Researcher: What is the target, and where does the binder sit?

Modeller: It is a Rad60/SUMO-like domain-containing protein from Paramecium primaurelia. The site is an exposed strand edge and the helix beside it. All structures and binding effects here are computed rather than measured.

Researcher: The target sequence is: MFQSNLKTIIILPLNHNMMVELQSTTTVFELFESIKIHFKFEGSFKQWTCYSVSRQKWLNISEEIGNYQDEIFNVHIKSDLESQNEKIEDINIQIDIKDSGIIRKFQTIFKSNDVIQSVAQATLSYCQLSDQQDVAAVDLFIFGQPYNDKIKRFKSFSDLQIKNNTTIEARIRWIGG

The starting minibinder is: SRLIIIQYDDNGNKYRIIFYRRKKYDYDLGRPYYRYRVVYYRQNDDDPDRYDYLFTQYVDLYQ

Folding the sequences together gives this model.
Amino acid sequence: MFQSNLKTIIILPLNHNMMVELQSTTTVFELFESIKIHFKFEGSFKQWTCYSVSRQKWLNISEEIGNYQDEIFNVHIKSDLESQNEKIEDINIQIDIKDSGIIRKFQTIFKSNDVIQSVAQATLSYCQLSDQQDVAAVDLFIFGQPYNDKIKRFKSFSDLQIKNNTTIEARIRWIGG
Amino acid sequence: SRLIIIQYDDNGNKYRIIFYRRKKYDYDLGRPYYRYRVVYYRQNDDDPDRYDYLFTQYVDLYQ
């Protein structure tokens, strides 16, 4: 009789926690494919790592992670390039919010390795809309170009070469109205 | 095989995303691939035991 095992996966560098229910034979490879599909990450997961927090052990891609008992795992999302030799730094971003003809502006600080989706989250928080994410979406524009698909949203400020004091436009789009 | 992602959004809504994987072979390309059928559910606001279907996505990943 196979028992379902609930695992906590911490997606780095996003610091996003999710729980997964795995079969005992589920491999790290299958987990990575599922994460890639779910978050729409581009490229291969050749550079991704999986680390068991409780066992302090790196898992290779063929290991049956589903055979581990209730554990916490860090999955670190990395580009196909072995190293991006860029320093993590603070980036001040001005967010210009457009919401049904209303314009609001605020500035906040991100780390250079934060993903662009972080801007949408900051916008919702600033507008006190974090509890309305099912009916309010945030469309992002950087230098007039849309960054609205999930693949673009999971690129970092560093990946996009977005510099300190850049302005990003955030448009609130109400769903179902 | 089956893998389930359980995820909460910032508002506390609980989602279940079920990944059904089948190994396939593409005879035209001579390559194996995995076909994923990914089914999305959200926990009902009024009944915590009920999950509402949202949508299904198909993804093929070539090896």

How do they meet?

Modeller: The binder's first strand pairs with the target's, with backbone hydrogen bonds from binder I4 and I6 to target E21 and M19. Binder L3, I5 and F19 supply nonpolar packing. Along the helix, binder R21 forms salt bridges with target E30 and E33, while binder Y36, V59 and L61 gather around target I37.

Researcher: Is the interaction likely to be reinforced by L3F with I5F?

Modeller: No, it is predicted to be severely undermined. Binder L3 fits against target L22, L31 and S34, and binder I5 against target M18 and H38. The mutant cannot be placed reliably. The rings may overcrowd the space between strand and helix, though neither swap is tested alone.

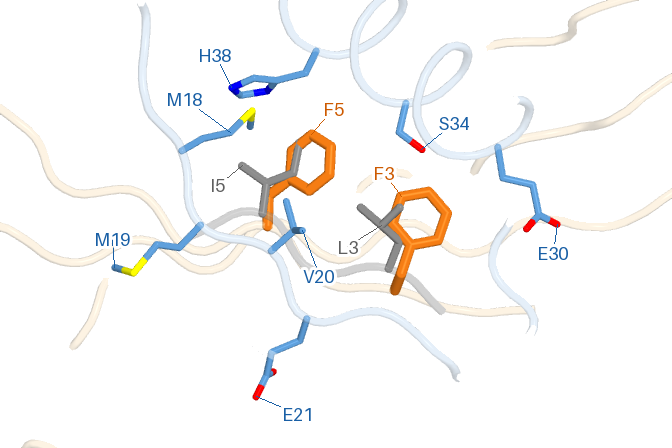
L3F and I5F near target M18, S34 and H38, with old side chains gray, new ones orange and target residues blue. Here and below, any dashes link polar atoms that lie close in one sampled model; the text goes by what most predictions agree on, which may be fewer bonds.

Researcher: Would trading the running best for the R21H mutant improve binding?

Modeller: No, the prediction is a lateral change. Histidine gives up the salt bridges to target E30 and E33 but still rests against E30 and hydrogen bonds to it. The positive charge appears dispensable. The starting design stays the running best.

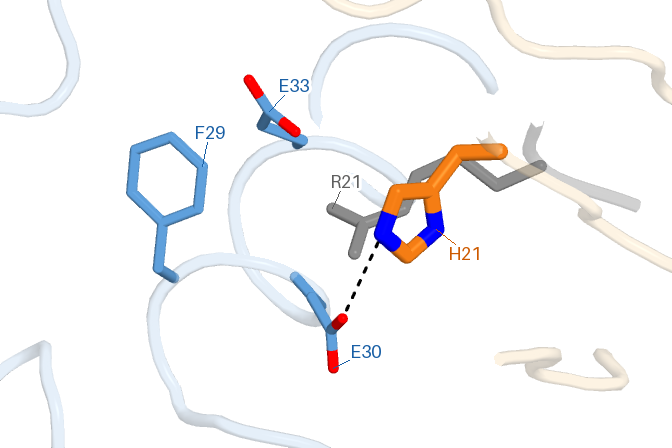
R21H beside target F29, E30 and E33.

Researcher: Which direction does binding move with L3I and Y36D?

Modeller: Downward, as modelled. Binder I3 trades target L31 for T26 and E30. Binder D36 loses tyrosine's hydrogen bond to target E33 and only grazes target I37, and binder Y34 leaves target F29. An acid facing an acidic helix may be unfavorable, but either swap could be responsible.

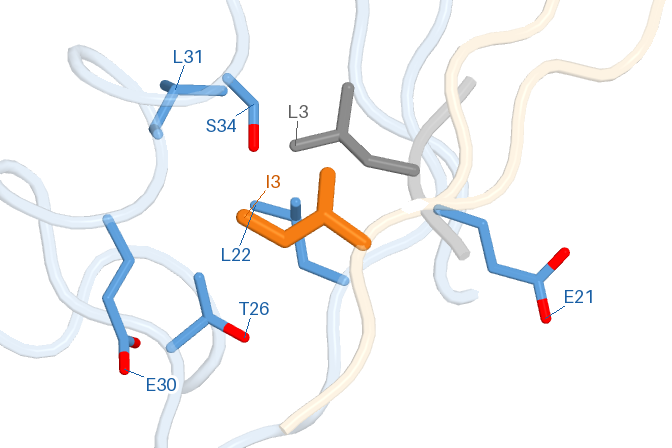
L3I among target L22, T26, E30, L31 and S34.

Researcher: Summarise the binding consequence of I4F with L61P.

Modeller: Greatly reduced predicted binding. Binder I4 pairs with target E21, and binder L61 lies against target E33 and I37, but the mutant has no dependable bound arrangement. Proline lacks a backbone NH and often disrupts strands, though the swaps cannot be separated here.

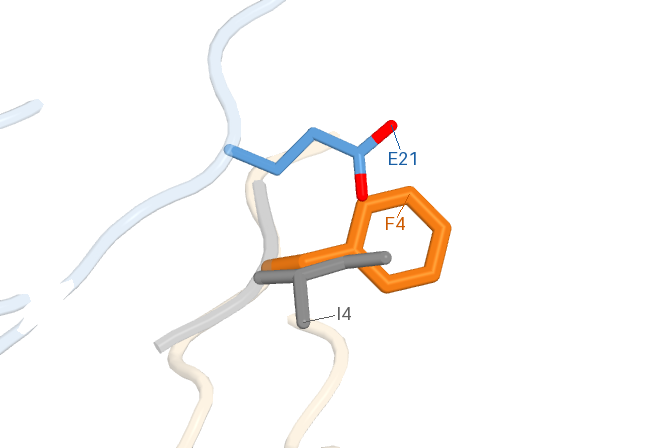
I4F beside target E21.

Researcher: Is R2E likely to reinforce the interaction?

Modeller: No, it is expected to stay as is. The backbone hydrogen bond from binder R2 to target Q23 goes, and glutamate only brushes target E21, Q23 and T26. Binder I6 gains contact with target E21, perhaps compensating. The swap is not kept.

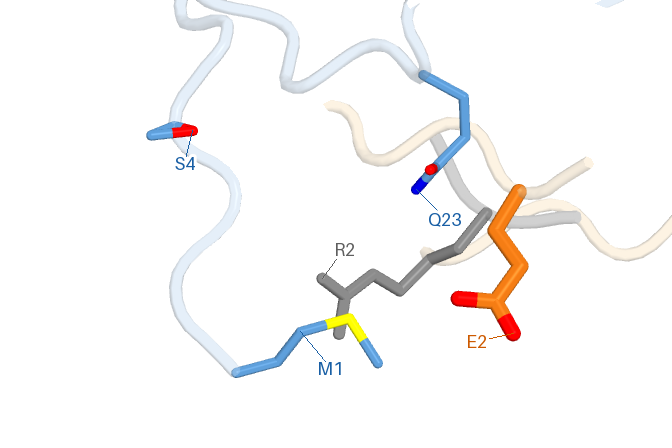
R2E near target M1, S4 and Q23.

Researcher: Would the mutant with I4F and R42Q improve on the running best?

Modeller: No, it is a large predicted setback, with no trustworthy placement on the target. Binder R42 has no steady target contact to lose. That casts suspicion on I4F, in the pairing strand, although R42Q could affect the binder's own fold.

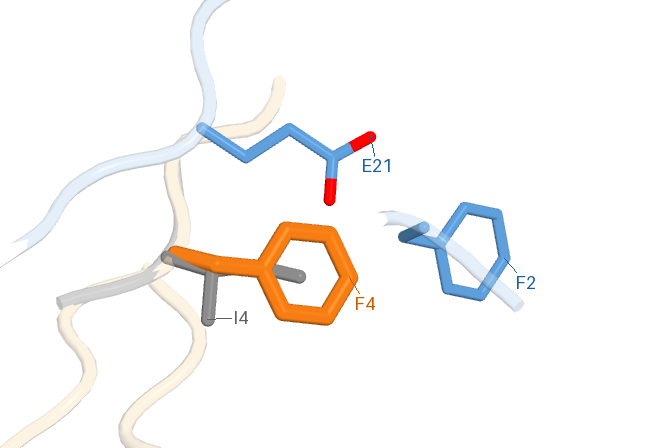
I4F near target F2 and E21.

Researcher: Which way does binding move with I6F?

Modeller: Nowhere; predicted binding stays flat. Phenylalanine keeps the backbone bond and packing with target M19 and also reaches target L6. The salt bridge to target E21 passes from binder R16 to binder R2. There seems to be room for a ring but no reward, so isoleucine stays.

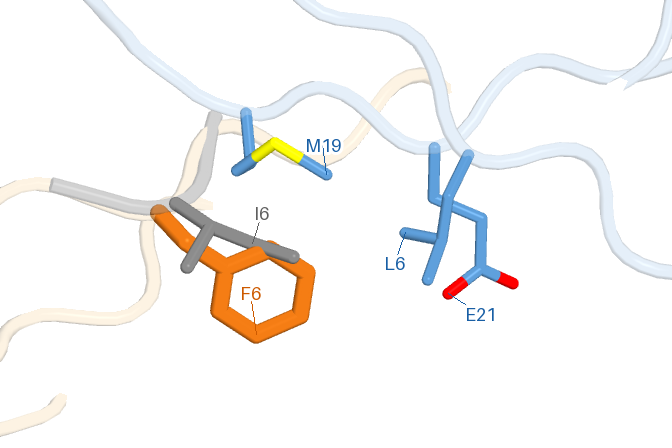
I6F near target L6, M19 and E21, with the old binder laid onto the new pose.

Researcher: Sum up what Y34T does to binding.

Modeller: Predicted binding is enhanced, and this becomes the running best. Binder Y34 leans on target F29, whereas threonine only skims target E33. Binder S1 also loses its hydrogen bond to target E30. The contacts don't explain the gain; threonine's preference for strands may contribute.

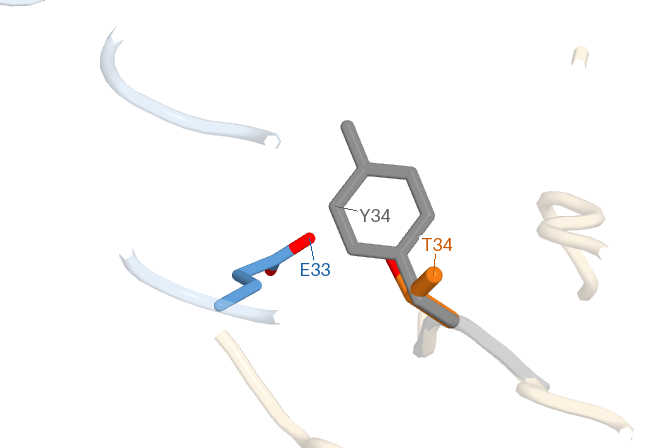
Y34T near target E33, with the old binder laid onto the new pose.

Researcher: With Y34T carried forward, is R21Y likely to reinforce the interaction?

Modeller: No, the prediction leaves it as is. Tyrosine loses arginine's salt bridges but stays against target E30 and hydrogen bonds to target T26. Binder K23 now pairs with target E30, while binder F19 leaves target H38. These exchanges may cancel, and the running best stands.

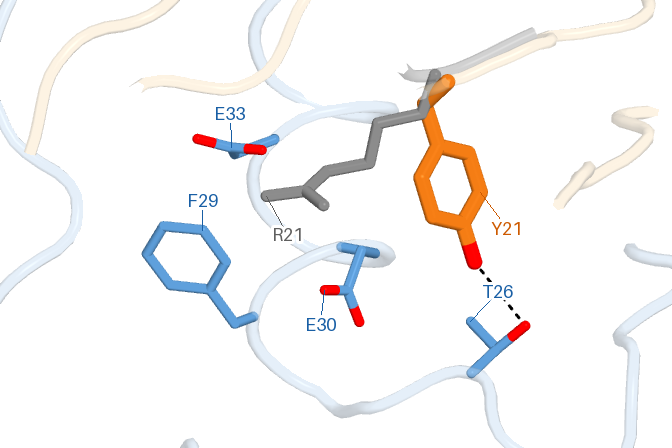
R21Y among target T26, F29, E30 and E33.

Researcher: Would moving to the I5Y mutant be an improvement?

Modeller: No, it is computed as a sideways step and is not adopted. Tyrosine retains target M18 and H38, adds packing with target V20 and S34, and hydrogen bonds to S34 and the helix backbone. Binder F19 loses target H38. The cost of burying a hydroxyl may offset the new bonds.

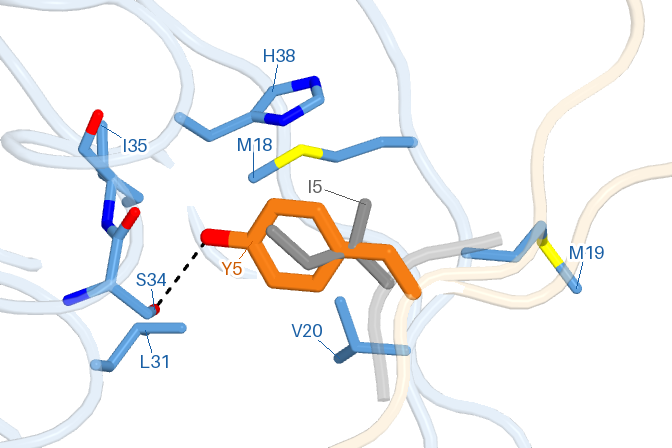
I5Y among target M18, V20, S34, I35 and H38.

Researcher: Where does binding go with Y36F?

Modeller: It stays level in the prediction. Removing the hydroxyl removes the hydrogen bond to target E33, while the ring still covers target E33 and I37. That suggests packing matters more here than the bond. The running best is unchanged.

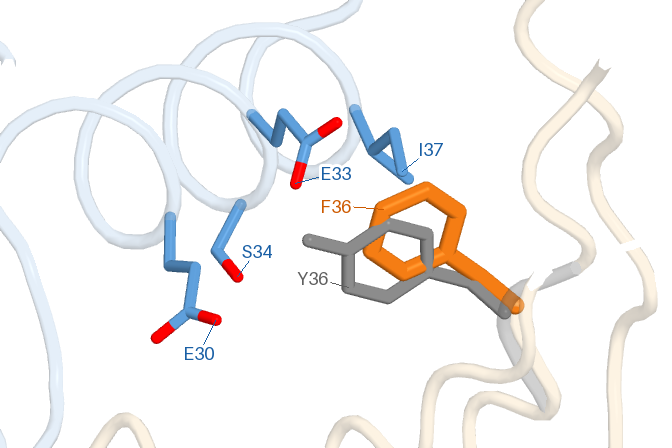
Y36F beside target E33, S34 and I37.

Researcher: Summarise the effect of Y36H with Q63F.

Modeller: Enhanced predicted binding, so both swaps join the running best. Binder H36 keeps the packing on target E33 and I37 without tyrosine's hydrogen bond. Binder Q63 has no steady contact by this stage, whereas phenylalanine meets target F29. Hydrogen bonds also form from binder S1 and T34 to target E30 and E33, respectively. The aromatic pairing is a plausible cause, but neither swap is isolated.

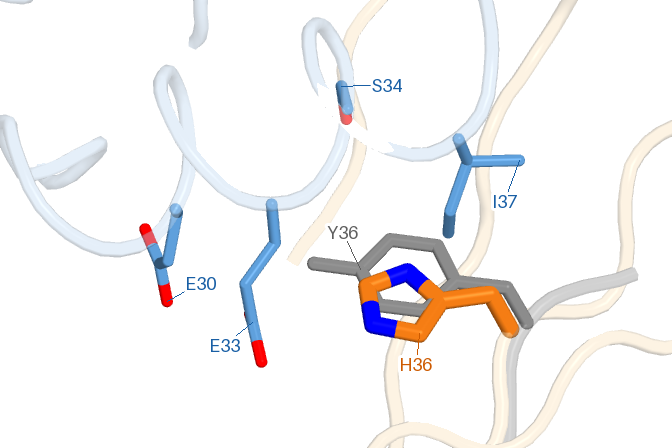
Y36H beside target E30, E33 and I37.

Researcher: Is I4F alone likely to reinforce this interaction?

Modeller: No, it is expected to undermine it. Phenylalanine keeps the backbone bond and packing with target E21, but binder R21 loses its packing on target E33, and binder T34 its hydrogen bond there. The local contacts offer no explanation. Beta-branched isoleucine may support the pairing strand better, which fits both earlier mutants containing I4F.

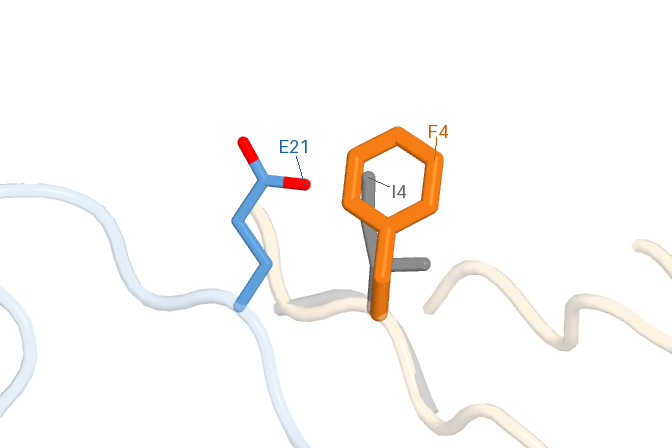
I4F next to target E21.

Researcher: Would replacing the running best with the S1V and L61Y mutant help?

Modeller: No, that is a predicted setback. Valine exchanges serine's hydrogen bond to target E30 for contacts with target F2 and Q23, and binder R2 gains bonds to target T25. Binder L61 spans target E33, K36 and I37, but tyrosine holds only I37. Thinner coverage of the helix may outweigh the additions, though either swap could be at fault.

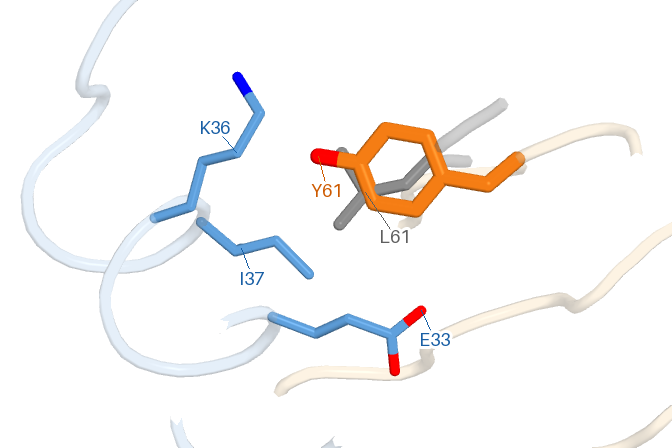
L61Y beside target E33, K36 and I37.

Researcher: Which direction does binding take with T34I and V59T?

Modeller: Downward, by prediction. Isoleucine cannot make threonine's side-chain hydrogen bond to target E33, although binder H36 picks one up. Binder F63 leaves target F29. Binder T59 still touches target I37 but brings a polar group to a nonpolar partner. Both swaps could contribute.

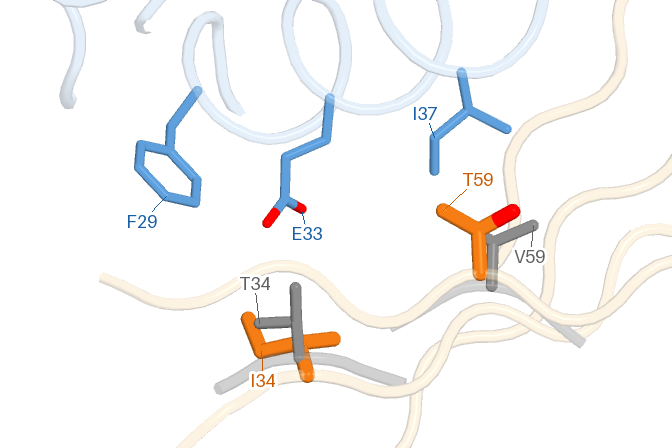
T34I and V59T near target F29, E33 and I37.

Researcher: What is the binding consequence of F19H with F63Y?

Modeller: Modelled binding is unaltered, and neither is kept. Binder H19 retains target S34 and I37 and adds a hydrogen bond to S34. Binder Y63 retains target F29, reaches target F45 and bonds to target E33. The new polar bonds may merely replace those made with water.

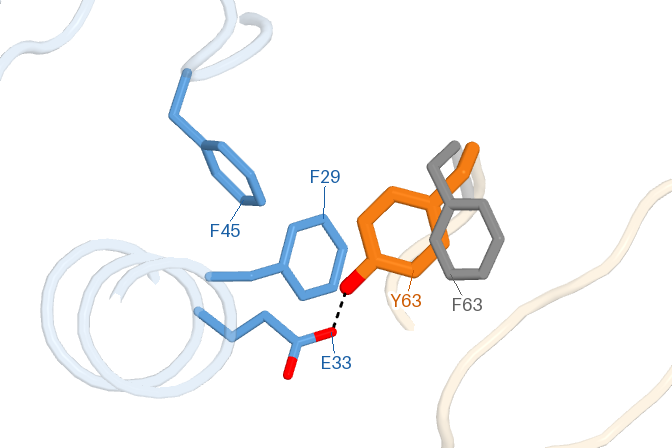
F63Y among target F29, E33 and F45.

Researcher: Are Q7D and R21Y likely to reinforce the interaction?

Modeller: Yes, it is predicted to be reinforced, and both are carried forward. Binder Q7 hydrogen bonds to target H38; aspartate bonds to target H16 as well, and nestles against both histidines and target M18. Binder Y21 replaces the salt bridges with a hydrogen bond to target E30. A carboxylate suits histidine donors, and R21Y was neutral earlier, which points toward Q7D, though that was on a different background.

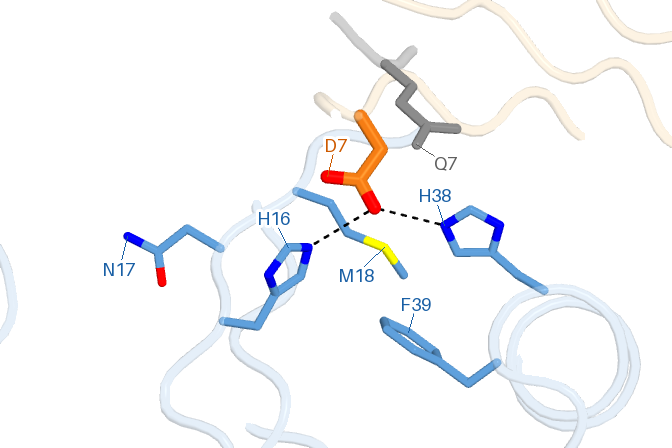
Q7D among target H16, M18 and H38.

Researcher: Would the D7S mutant improve on that running best?

Modeller: No, it is a computed setback. Serine loses the hydrogen bonds to target H16 and H38 and the packing on target M18, leaving only a faint touch on H38. Shorter and uncharged, it seems unable to bridge the histidines.

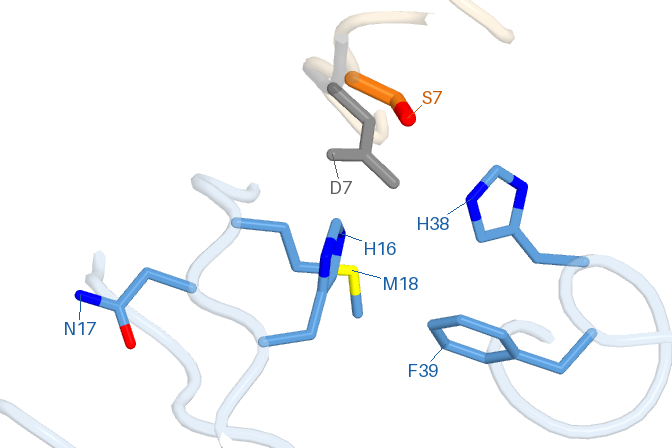
D7S near target H16, M18 and H38.

Researcher: Which direction does binding move with Y8W?

Modeller: Downward, in the model. Binder Y8 hardly reaches target H16, while tryptophan presses against target H16, M18 and H38. The binder shifts: its R2 exchanges target Q23 for T25 and E30, and its L3 loses target L22 and L31. Bulk at one end of the strand may pry loose the other.

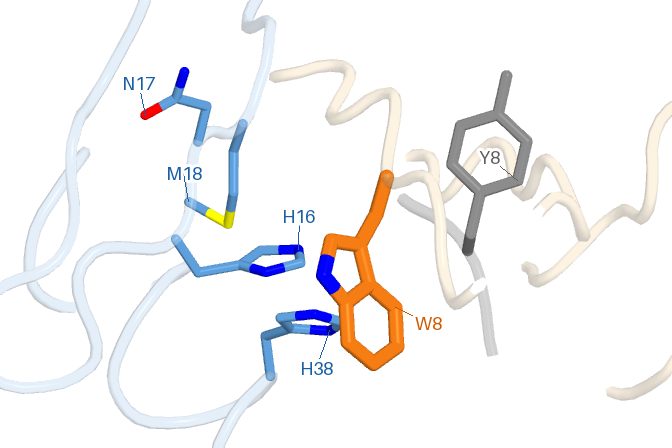
Y8W beside target H16, M18 and H38.

Researcher: Which design is best overall?

Modeller: The one carrying Q7D, R21Y, Y34T, Y36H and Q63F, predicted to bind far better than the start, with a confidently modelled interface. Its sequence is: SRLIIIDYDDNGNKYRIIFYYRKKYDYDLGRPYTRHRVVYYRQNDDDPDRYDYLFTQYVDLYF

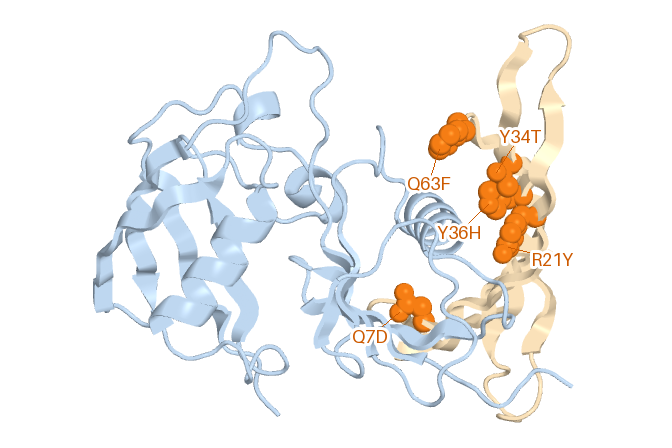
The whole final complex, with the target pale blue, the binder pale orange and side chains that differ from the start as orange spheres.

Researcher: What does this target want from a binder?

Modeller: The predictions favor a strand that pairs with target M19 and E21 through binder positions 6 and 4, with isoleucine at 4. Beside it, aliphatic binder L3 and I5 fill the space between strand and helix, and an aspartate at binder position 7 bridges target H16 and H38.

Along the helix, they favor covering target I37 with binder V59, L61 and rings at 19 and 36. A threonine at binder position 34 suits target E33, and an aromatic at 63 suits target F29. Binder position 21 can meet target E30 with arginine, histidine or tyrosine.

They argue against phenylalanine at binder position 4, serine at 7 and tryptophan at 8. Paired swaps also warn, less specifically, against phenylalanines at both 3 and 5, aspartate at 36, and proline or tyrosine at 61. Extra contacts often leave predicted binding flat, so preserving the strand pairing and its nonpolar packing comes first.